The target was the DNA repair protein RecO from Bacteroidota, or possibly one domain of it.

Target sequence: MFSHQPGLVLSPIPTLSHRSSSQRSLYHRNMLKTRGIVFRSVKYGETSVIADIFTEEKGLCSFIGGGVRSAKAKMPYNLFQPMTVVELVAYHREGTGTSRLKELRASEIWTAIPFELTRGAVALFMAEVCRKAIHEEEEHRELFDFILEHLRWLDKTPHPIANLHLHFLLSLTGFLGFPPLPPDDNSEQFFDLKEGTFSPVPAPHAFVMEPEQVQQMLFFMDTPLESAHELPINRPQRKTLLGKLLQYYQLHLPGFREVHTPEILEMVM

Starting nanobody, numbered sequentially along the chain: QVQLQESGGGLVQAGGSLRLSCAASGSISDNNKVGWYRQAPGKQREFVAISFRTIISYAGSVKGRFTISRDNAKNTVYLQMNSLEPEDTAVYYCNVSRRPVSYWGQGTQVTVSA

Computed backbone of the complex, before any changes:
Amino acid sequence: MFSHQPGLVLSPIPTLSHRSSSQRSLYHRNMLKTRGIVFRSVKYGETSVIADIFTEEKGLCSFIGGGVRSAKAKMPYNLFQPMTVVELVAYHREGTGTSRLKELRASEIWTAIPFELTRGAVALFMAEVCRKAIHEEEEHRELFDFILEHLRWLDKTPHPIANLHLHFLLSLTGFLGFPPLPPDDNSEQFFDLKEGTFSPVPAPHAFVMEPEQVQQMLFFMDTPLESAHELPINRPQRKTLLGKLLQYYQLHLPGFREVHTPEILEMVM
Amino acid sequence: QVQLQESGGGLVQAGGSLRLSCAASGSISDNNKVGWYRQAPGKQREFVAISFRTIISYAGSVKGRFTISRDNAKNTVYLQMNSLEPEDTAVYYCNVSRRPVSYWGQGTQVTVSA
Repeated sequence: MFSHQPGLVLSPIPTLSHRSSSQRSLYHRNMLKTRGIVFRSVKYGETSVIADIFTEEKGLCSFIGGGVRSAKAKMPYNLFQPMTVVELVAYHREGTGTSRLKELRASEIWTAIPFELTRGAVALFMAEVCRKAIHEEEEHRELFDFILEHLRWLDKTPHPIANLHLHFLLSLTGFLGFPPLPPDDNSEQFFDLKEGTFSPVPAPHAFVMEPEQVQQMLFFMDTPLESAHELPINRPQRKTLLGKLLQYYQLHLPGFREVHTPEILEMVM
Repeated sequence: QVQLQESGGGLVQAGGSLRLSCAASGSISDNNKVGWYRQAPGKQREFVAISFRTIISYAGSVKGRFTISRDNAKNTVYLQMNSLEPEDTAVYYCNVSRRPVSYWGQGTQVTVSA
């Protein structure tokens, strides 16, 4: 398994040269062929869609799918739903930041996420968090694989799914640059959300995680995704821990806005 | 490298009890998640019980009948199994973990006759 080499960038992407003003023949049409995960899509005009897609090869990119909402669409509109994993071919467009899709097809076929309310709600939560937290416009294969692994487990797991969004949030912090620093010993039963550190006494401010939530967080830090269901917490406990984890995101990610997730997850969790 | 050795399995009649032990060759602390899992023939390995810091959790099928405990000073994990049913027949595995490292025992057979 050699796909885990973070920062190995060498991708010989063809680029336009500006060395000669008379060399319009040097203008090259760049084609992007990659897998992607749809974070968001919006209607554009009468038949088109603009989609933010986190691509395996180039990170987060914006695409336009022409005519996909028409009766004769060649690219199925349902592939633009959040957390759909696709294979795409797109034309690179200078000056707009939005690339035009040439081809789009499913890379993963979900068997439960589109059909089960609870799994769909968790996928939508993941999409909202990713859209608001991930702004990386460069290759990040480890992050791509992480999200894909979580979606695959969400779709296939035979176990209860009520804890999966919490495990996802905590694990994602490592890719966003603010993982909780491990505690020194068991006496450090509080977590300072501002500093991202454990402490034996609560910090003198409002952004503190209490010992109950600290134990739950430490469980997820130390537990693989496949075993997240082993933590026996109820709906109020999940709501409280979720609130603290979202505060942690807000404190550490400039521009991270309030998510609408509590309403959606309360329906299903 | 921590080695785990389960013991205490065997044949028992329905309604009976067994106590499984798992001896670890290295230190276990409250920062280690310890647990018992089981695998019946033709089925996937399933969660039975775990202990992590103040958290103790059981699979629904064993709650009220099984009790996990641990003695960190002896580096040993226990599973008390009461009111055994034929459906509890499986190989029982001990697990000790602190991510990313996870250690598994070789398993001990528990067979519950009707």

Nothing was measured in the laboratory: all structures were computed, and every effect was judged from those predictions.

The first mutant carried K33F in CDR1, and the predicted effect was strongly negative. In the starting design, the nanobody's Lys33 formed a salt bridge with Glu230, on a target helix. The mutant could not be placed reliably on the target, plausibly because an uncharged aromatic ring offered that carboxylate no partner. The starting design remained the incumbent.

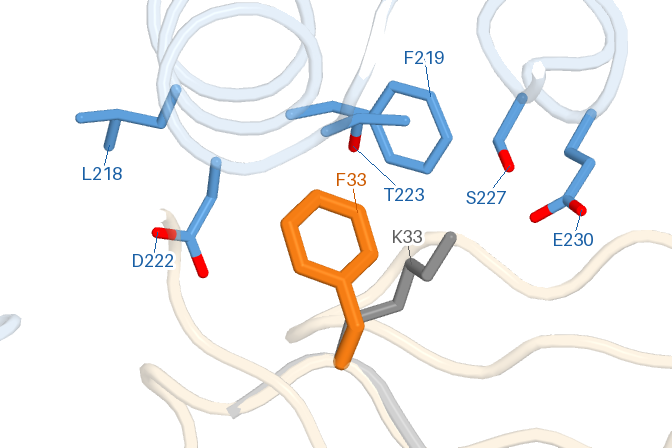
K33F overlaid on the earlier pose near target Phe219, Thr223 and Glu230, with the old side chain gray, the new one orange and target residues blue. Dashes in these pictures mark polar contacts in a single prediction; the text follows the consensus of the predictions, so the two can differ.

With I55M in CDR2, predicted binding was reduced. The binder's Ile55 lay against target Gln215, Phe219 and Leu231, whereas methionine reached Gln215 and Leu231 but missed Phe219. Although both side chains are hydrophobic, the compact, branched isoleucine seemed to fit this surface better, and it was retained.

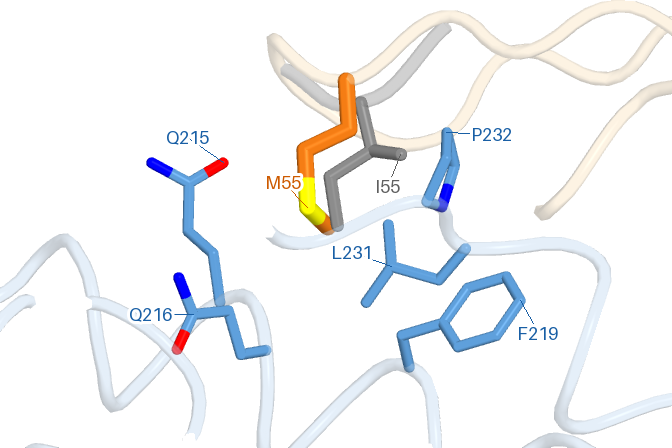
I55M beside target Gln215, Phe219 and Leu231.

The CDR3 substitution R99K was predicted to be neutral. Arg99 rested against target Asp222 and hydrogen-bonded to it through the nanobody's main chain. Lysine preserved the positive charge and the packing but not the hydrogen bond, a loss with no evident cost. The incumbent kept its arginine.

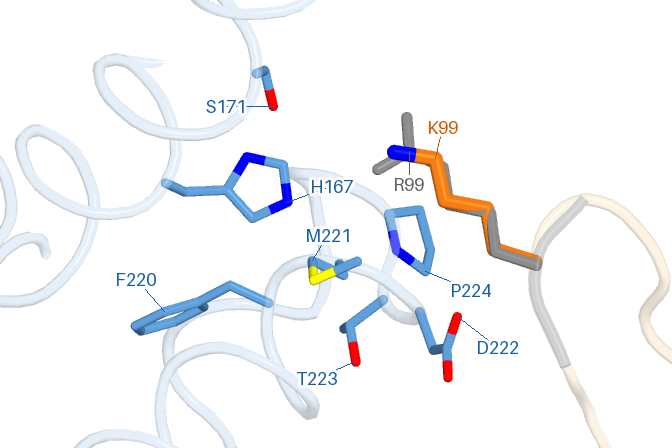
R99K near target His167, Asp222 and Thr223.

K33R, in CDR1, was predicted to be deleterious. Arginine made the same salt bridge to target Glu230 as lysine had, so the contacts did not explain the decline. Taken with K33F, the result suggested that the site needed both a positive charge and the slimmer shape of lysine, which stayed.

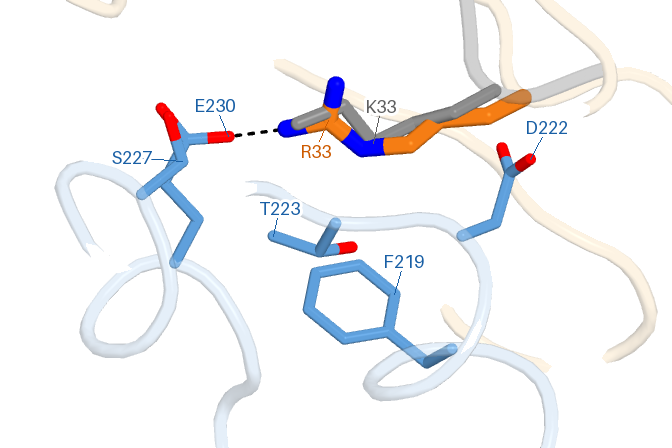
K33R near target Thr223, Ser227 and Glu230.

When I55H was introduced into CDR2, predicted binding was sharply reduced. Isoleucine's contacts with target Gln215, Phe219 and Leu231 had no counterpart to examine, since the mutant yielded no dependable model of the complex. A flat, polar imidazole probably suited this largely hydrophobic patch even less than methionine had, and the substitution was discarded.

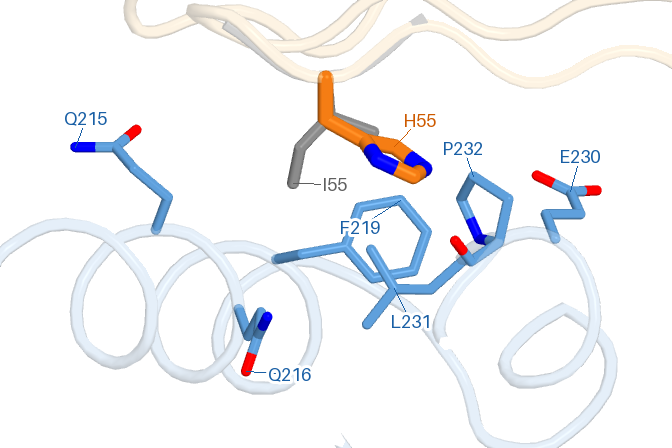
I55H superimposed on the earlier pose, with target Gln215, Phe219 and Leu231.

For F52M, also in CDR2, the predicted effect was positive. Phe52 had packed against Leu218, Phe219 and Asp222 on a target helix, and methionine kept Phe219 and Asp222 while giving up Leu218. Elsewhere in the binder, Arg53 and Arg98 gained salt bridges to Asp222 and Lys33 came to rest on target Thr223, although Arg99 lost a main-chain hydrogen bond to Asp222. Exchanging a rigid ring for a flexible chain may have let the neighbouring basic residues settle closer to the target. This mutant became the incumbent.

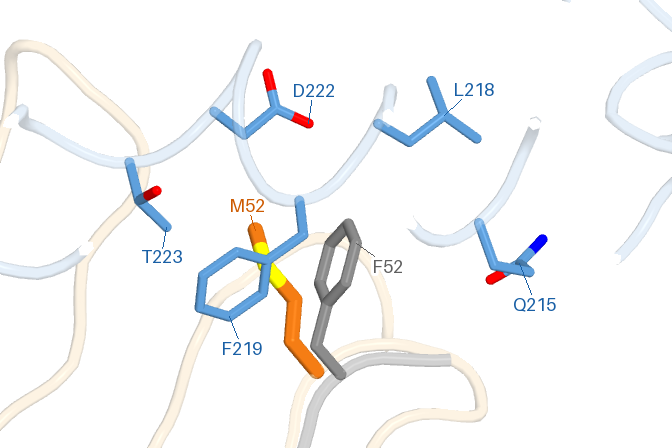
F52M beside target Leu218, Phe219 and Asp222.

At the adjacent CDR2 position, R53N was predicted to be strongly deleterious. Arg53 had lain along target Gln215 and Leu218 and formed salt bridges with Glu188 and Asp222. The shorter, neutral asparagine reached only Gln215, to which it hydrogen-bonded. The binder's Arg98 also lost its hold on Asp222, and new contacts made by Met52, Ser97 and Arg99 did not compensate. Arginine's length and charge both appeared to matter, and the incumbent stood.

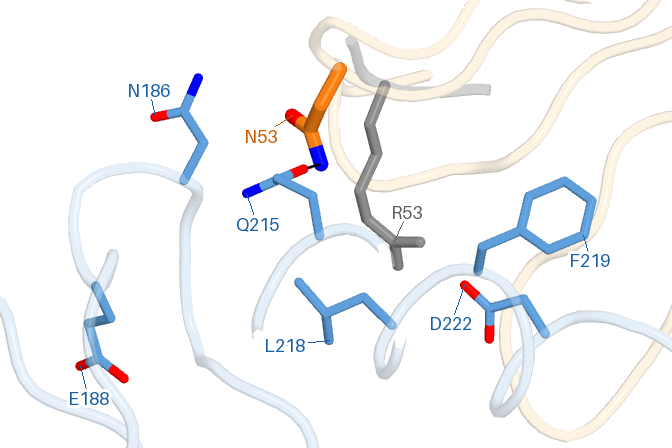
R53N among target Glu188, Gln215, Leu218 and Asp222.

The CDR2 substitution I56P had a large negative predicted effect. Ile56 only grazed target Pro232, so there was little direct contact to lose, yet the mutant had no well-defined binding position. Proline restricts the backbone and lacks an amide hydrogen, and it may have distorted the segment that presented the binder's Ile55 and Ser57. It was not kept.

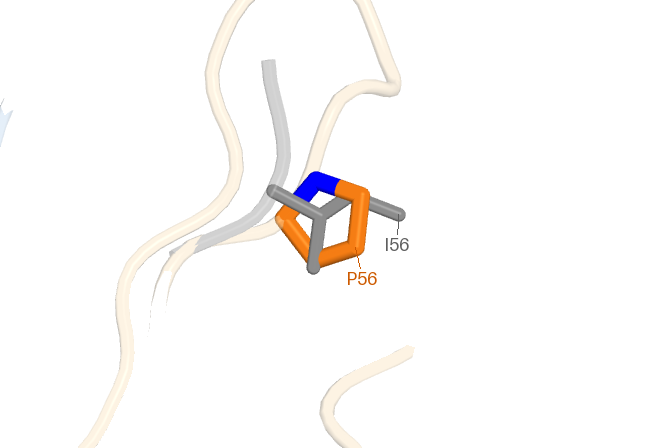
I56P overlaid on the earlier pose, with no target residue near enough to be shown.

R53D reversed a charge in CDR2, and predicted binding was greatly reduced. Aspartate packed against and hydrogen-bonded to target Gln215, but arginine's salt bridges to Glu188 and Asp222 and its contact with Leu218 disappeared. The nanobody shifted, with Met52 and Arg98 losing their packing against Asp222, while Asn31, Met52 and Arg99 touched target Asn186, Leu218 and Met221, respectively. Like asparagine, aspartate was short and lacked a positive charge, and nearby carboxylates may also have repelled it. Arg53 was retained.

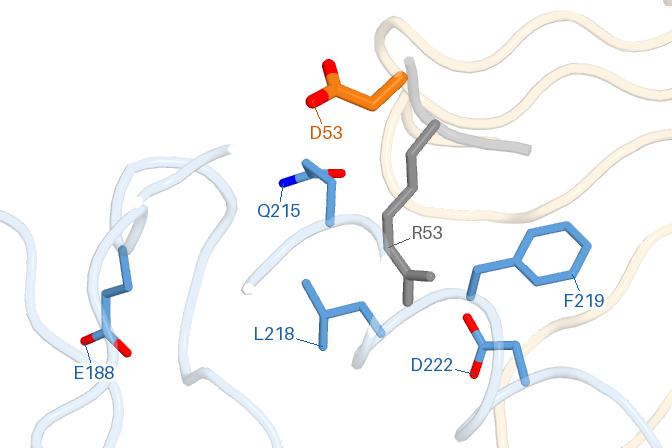
R53D near target Glu188, Gln215 and Asp222.

In the mutant bearing S57E in CDR2, the predicted effect was strongly negative. The binder's Ser57 had hydrogen-bonded to the main chain of target Glu230 and nestled against Pro232. With glutamate, the placement of the nanobody became uncertain. A larger, acidic side chain probably could neither replace the hydroxyl as a donor nor sit comfortably beside Glu230, and the incumbent was unchanged.

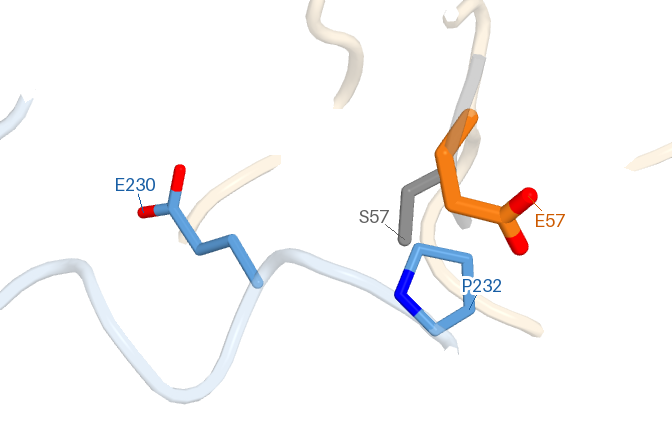
S57E beside target Glu230 and Pro232.

The CDR3 substitution R98Y was predicted to be highly deleterious. Arg98 had packed against target Asp222 and paired with its charge, whereas tyrosine made no persistent contact with the target. The binder's Met52 also left Asp222 for Leu218, and Lys33 lost its salt bridge to Glu230. New hydrogen bonds from Asn31 to target Asn186 and from Lys33 to Thr223 did not offset this. Arg98 thus seemed to steady the wider interface, and it was kept.

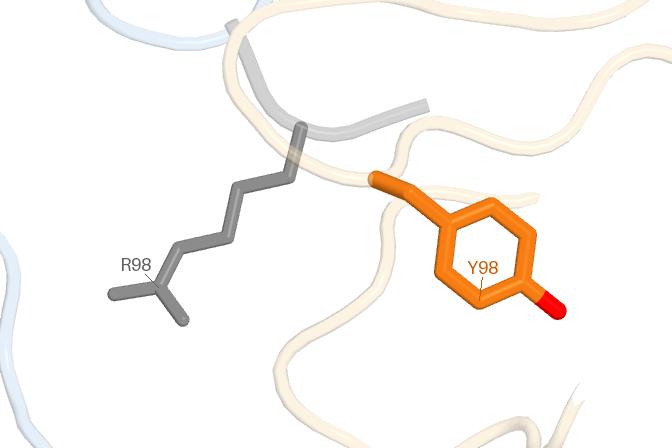
R98Y with the earlier binder laid onto the new pose and no target residue within drawing range.

With T54R in CDR2, predicted binding was markedly reduced. Thr54 had hydrogen-bonded to target Gln215, but arginine merely brushed Gln189 and Gln215, and the binder's Ile50 lost contact with Phe219. The long side chain apparently could not reproduce a bond that threonine made at short range, so the substitution was dropped.

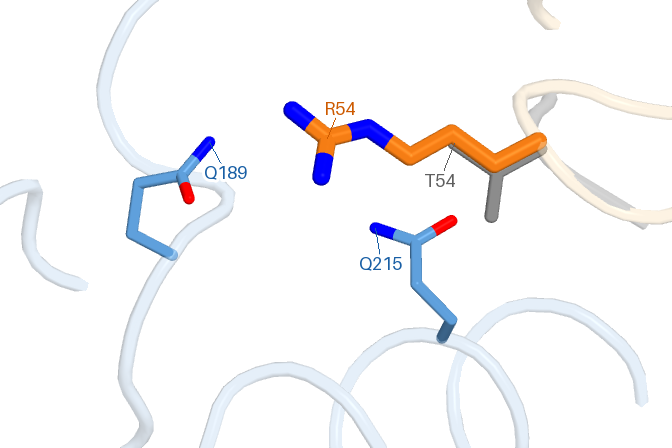
T54R near target Gln189 and Gln215.

R99K was then revisited in CDR3, now alongside Met52, and was predicted to be strongly beneficial. As modelled in this incumbent, Arg99 hydrogen-bonded to target His167 and the Thr223 backbone, packed against Asp222, Thr223 and Pro224, and shared a hydrogen bond between its own main chain and that of Asp222. Lysine kept only that main-chain bond and the packing on Asp222 and Thr223. The binder's Ile50 also lost contact with Phe219, and Arg53 its salt bridge to Glu188. These losses did not explain the gain, but the earlier neutral result suggested that lysine's value depended on the residue at position 52. The double mutant became the incumbent.

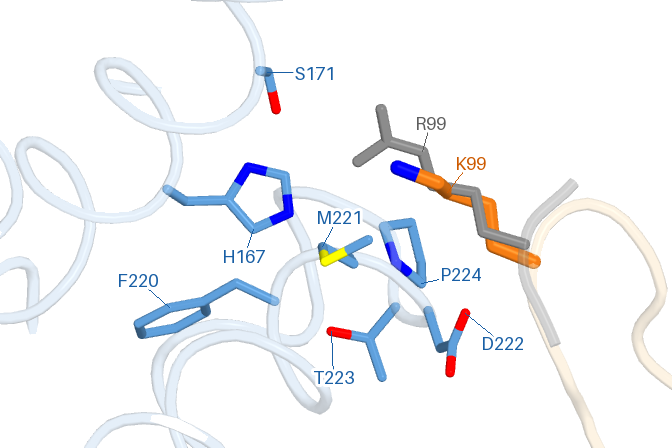
R99K beside target His167, Asp222, Thr223 and Pro224.

For R53S in CDR2, the predicted effect was strongly negative. In the incumbent, Arg53 still lay against target Gln215 and Leu218 and formed its salt bridge with Asp222. The serine mutant gave no trustworthy arrangement of the two proteins. As with asparagine and aspartate, the likely cause was the loss of both reach and positive charge, and arginine stayed.

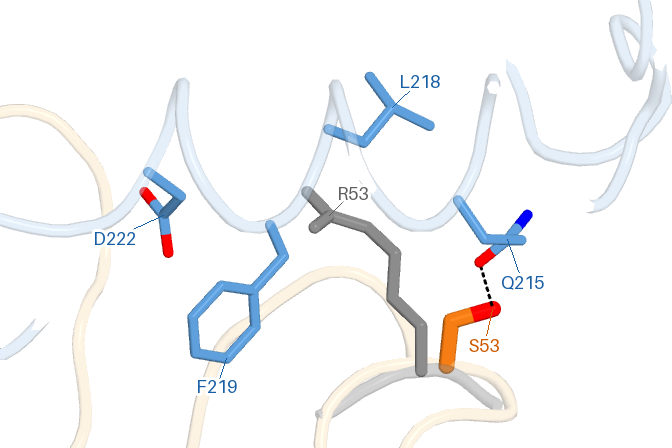
R53S near target Gln215, Leu218 and Asp222.

The CDR2 substitution I56T left predicted binding essentially unchanged. Threonine, like isoleucine, made only glancing contact with target Pro232. This tolerance of a polar, similarly branched residue supported the inference that proline had acted through the backbone. The incumbent kept Ile56.

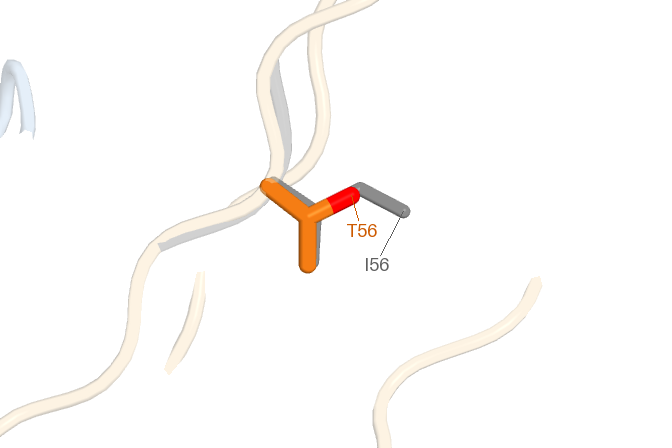
I56T, with no target residue close enough to appear.

R98Y was tried again in CDR3, this time next to Lys99, and predicted binding was severely reduced. Arginine's packing and salt bridge with target Asp222 were lost, and tyrosine again found no stable partner. The binder's Lys99 formed its own salt bridge to Asp222, but gave up its main-chain hydrogen bond to that residue and its packing on Thr223. A neighbouring charge apparently could not stand in for Arg98, and the substitution was rejected.

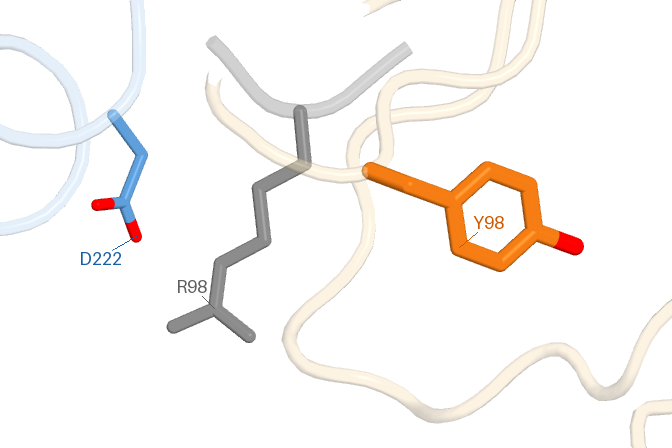
R98Y beside target Asp222.

The best design overall therefore carried F52M and R99K. Its interface was modelled with confidence, and its predicted binding was greatly improved over that of the starting nanobody.

Final sequence: QVQLQESGGGLVQAGGSLRLSCAASGSISDNNKVGWYRQAPGKQREFVAISMRTIISYAGSVKGRFTISRDNAKNTVYLQMNSLEPEDTAVYYCNVSRKPVSYWGQGTQVTVSA

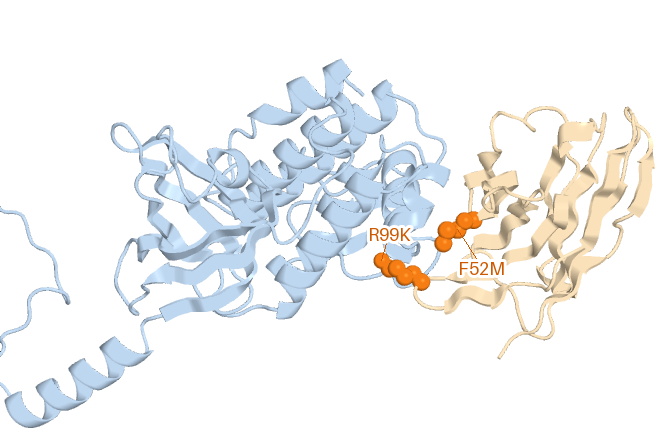
The whole final complex, with the target pale blue, the nanobody pale orange and the side chains that differ from the start as orange spheres.

Overall, the predictions favored a binder that met the target's Asp222 and Glu230 with positive charges while covering the hydrophobic surface around Phe219. Asp222 was best served by arginines at binder positions 53 and 98, with flexible methionine at 52 and, in its company, lysine at 99. Glu230 called for lysine at 33 and a small hydrogen-bond donor, serine, at 57. Framework Tyr37 and Phe47 and CDR2 Ile50 also contacted Glu230, although they were never varied. Branched, hydrophobic Ile55 suited Phe219, Leu231 and Pro232, and short, polar Thr54 suited Gln215, while position 56 accepted either isoleucine or threonine.

The predictions argued against short or acidic residues at 53, phenylalanine or arginine at 33, tyrosine at 98, methionine or histidine at 55, arginine at 54, proline at 56 and glutamate at 57. The only gains came from exchanging a bulky side chain for a slimmer one of similar character beside Asp222.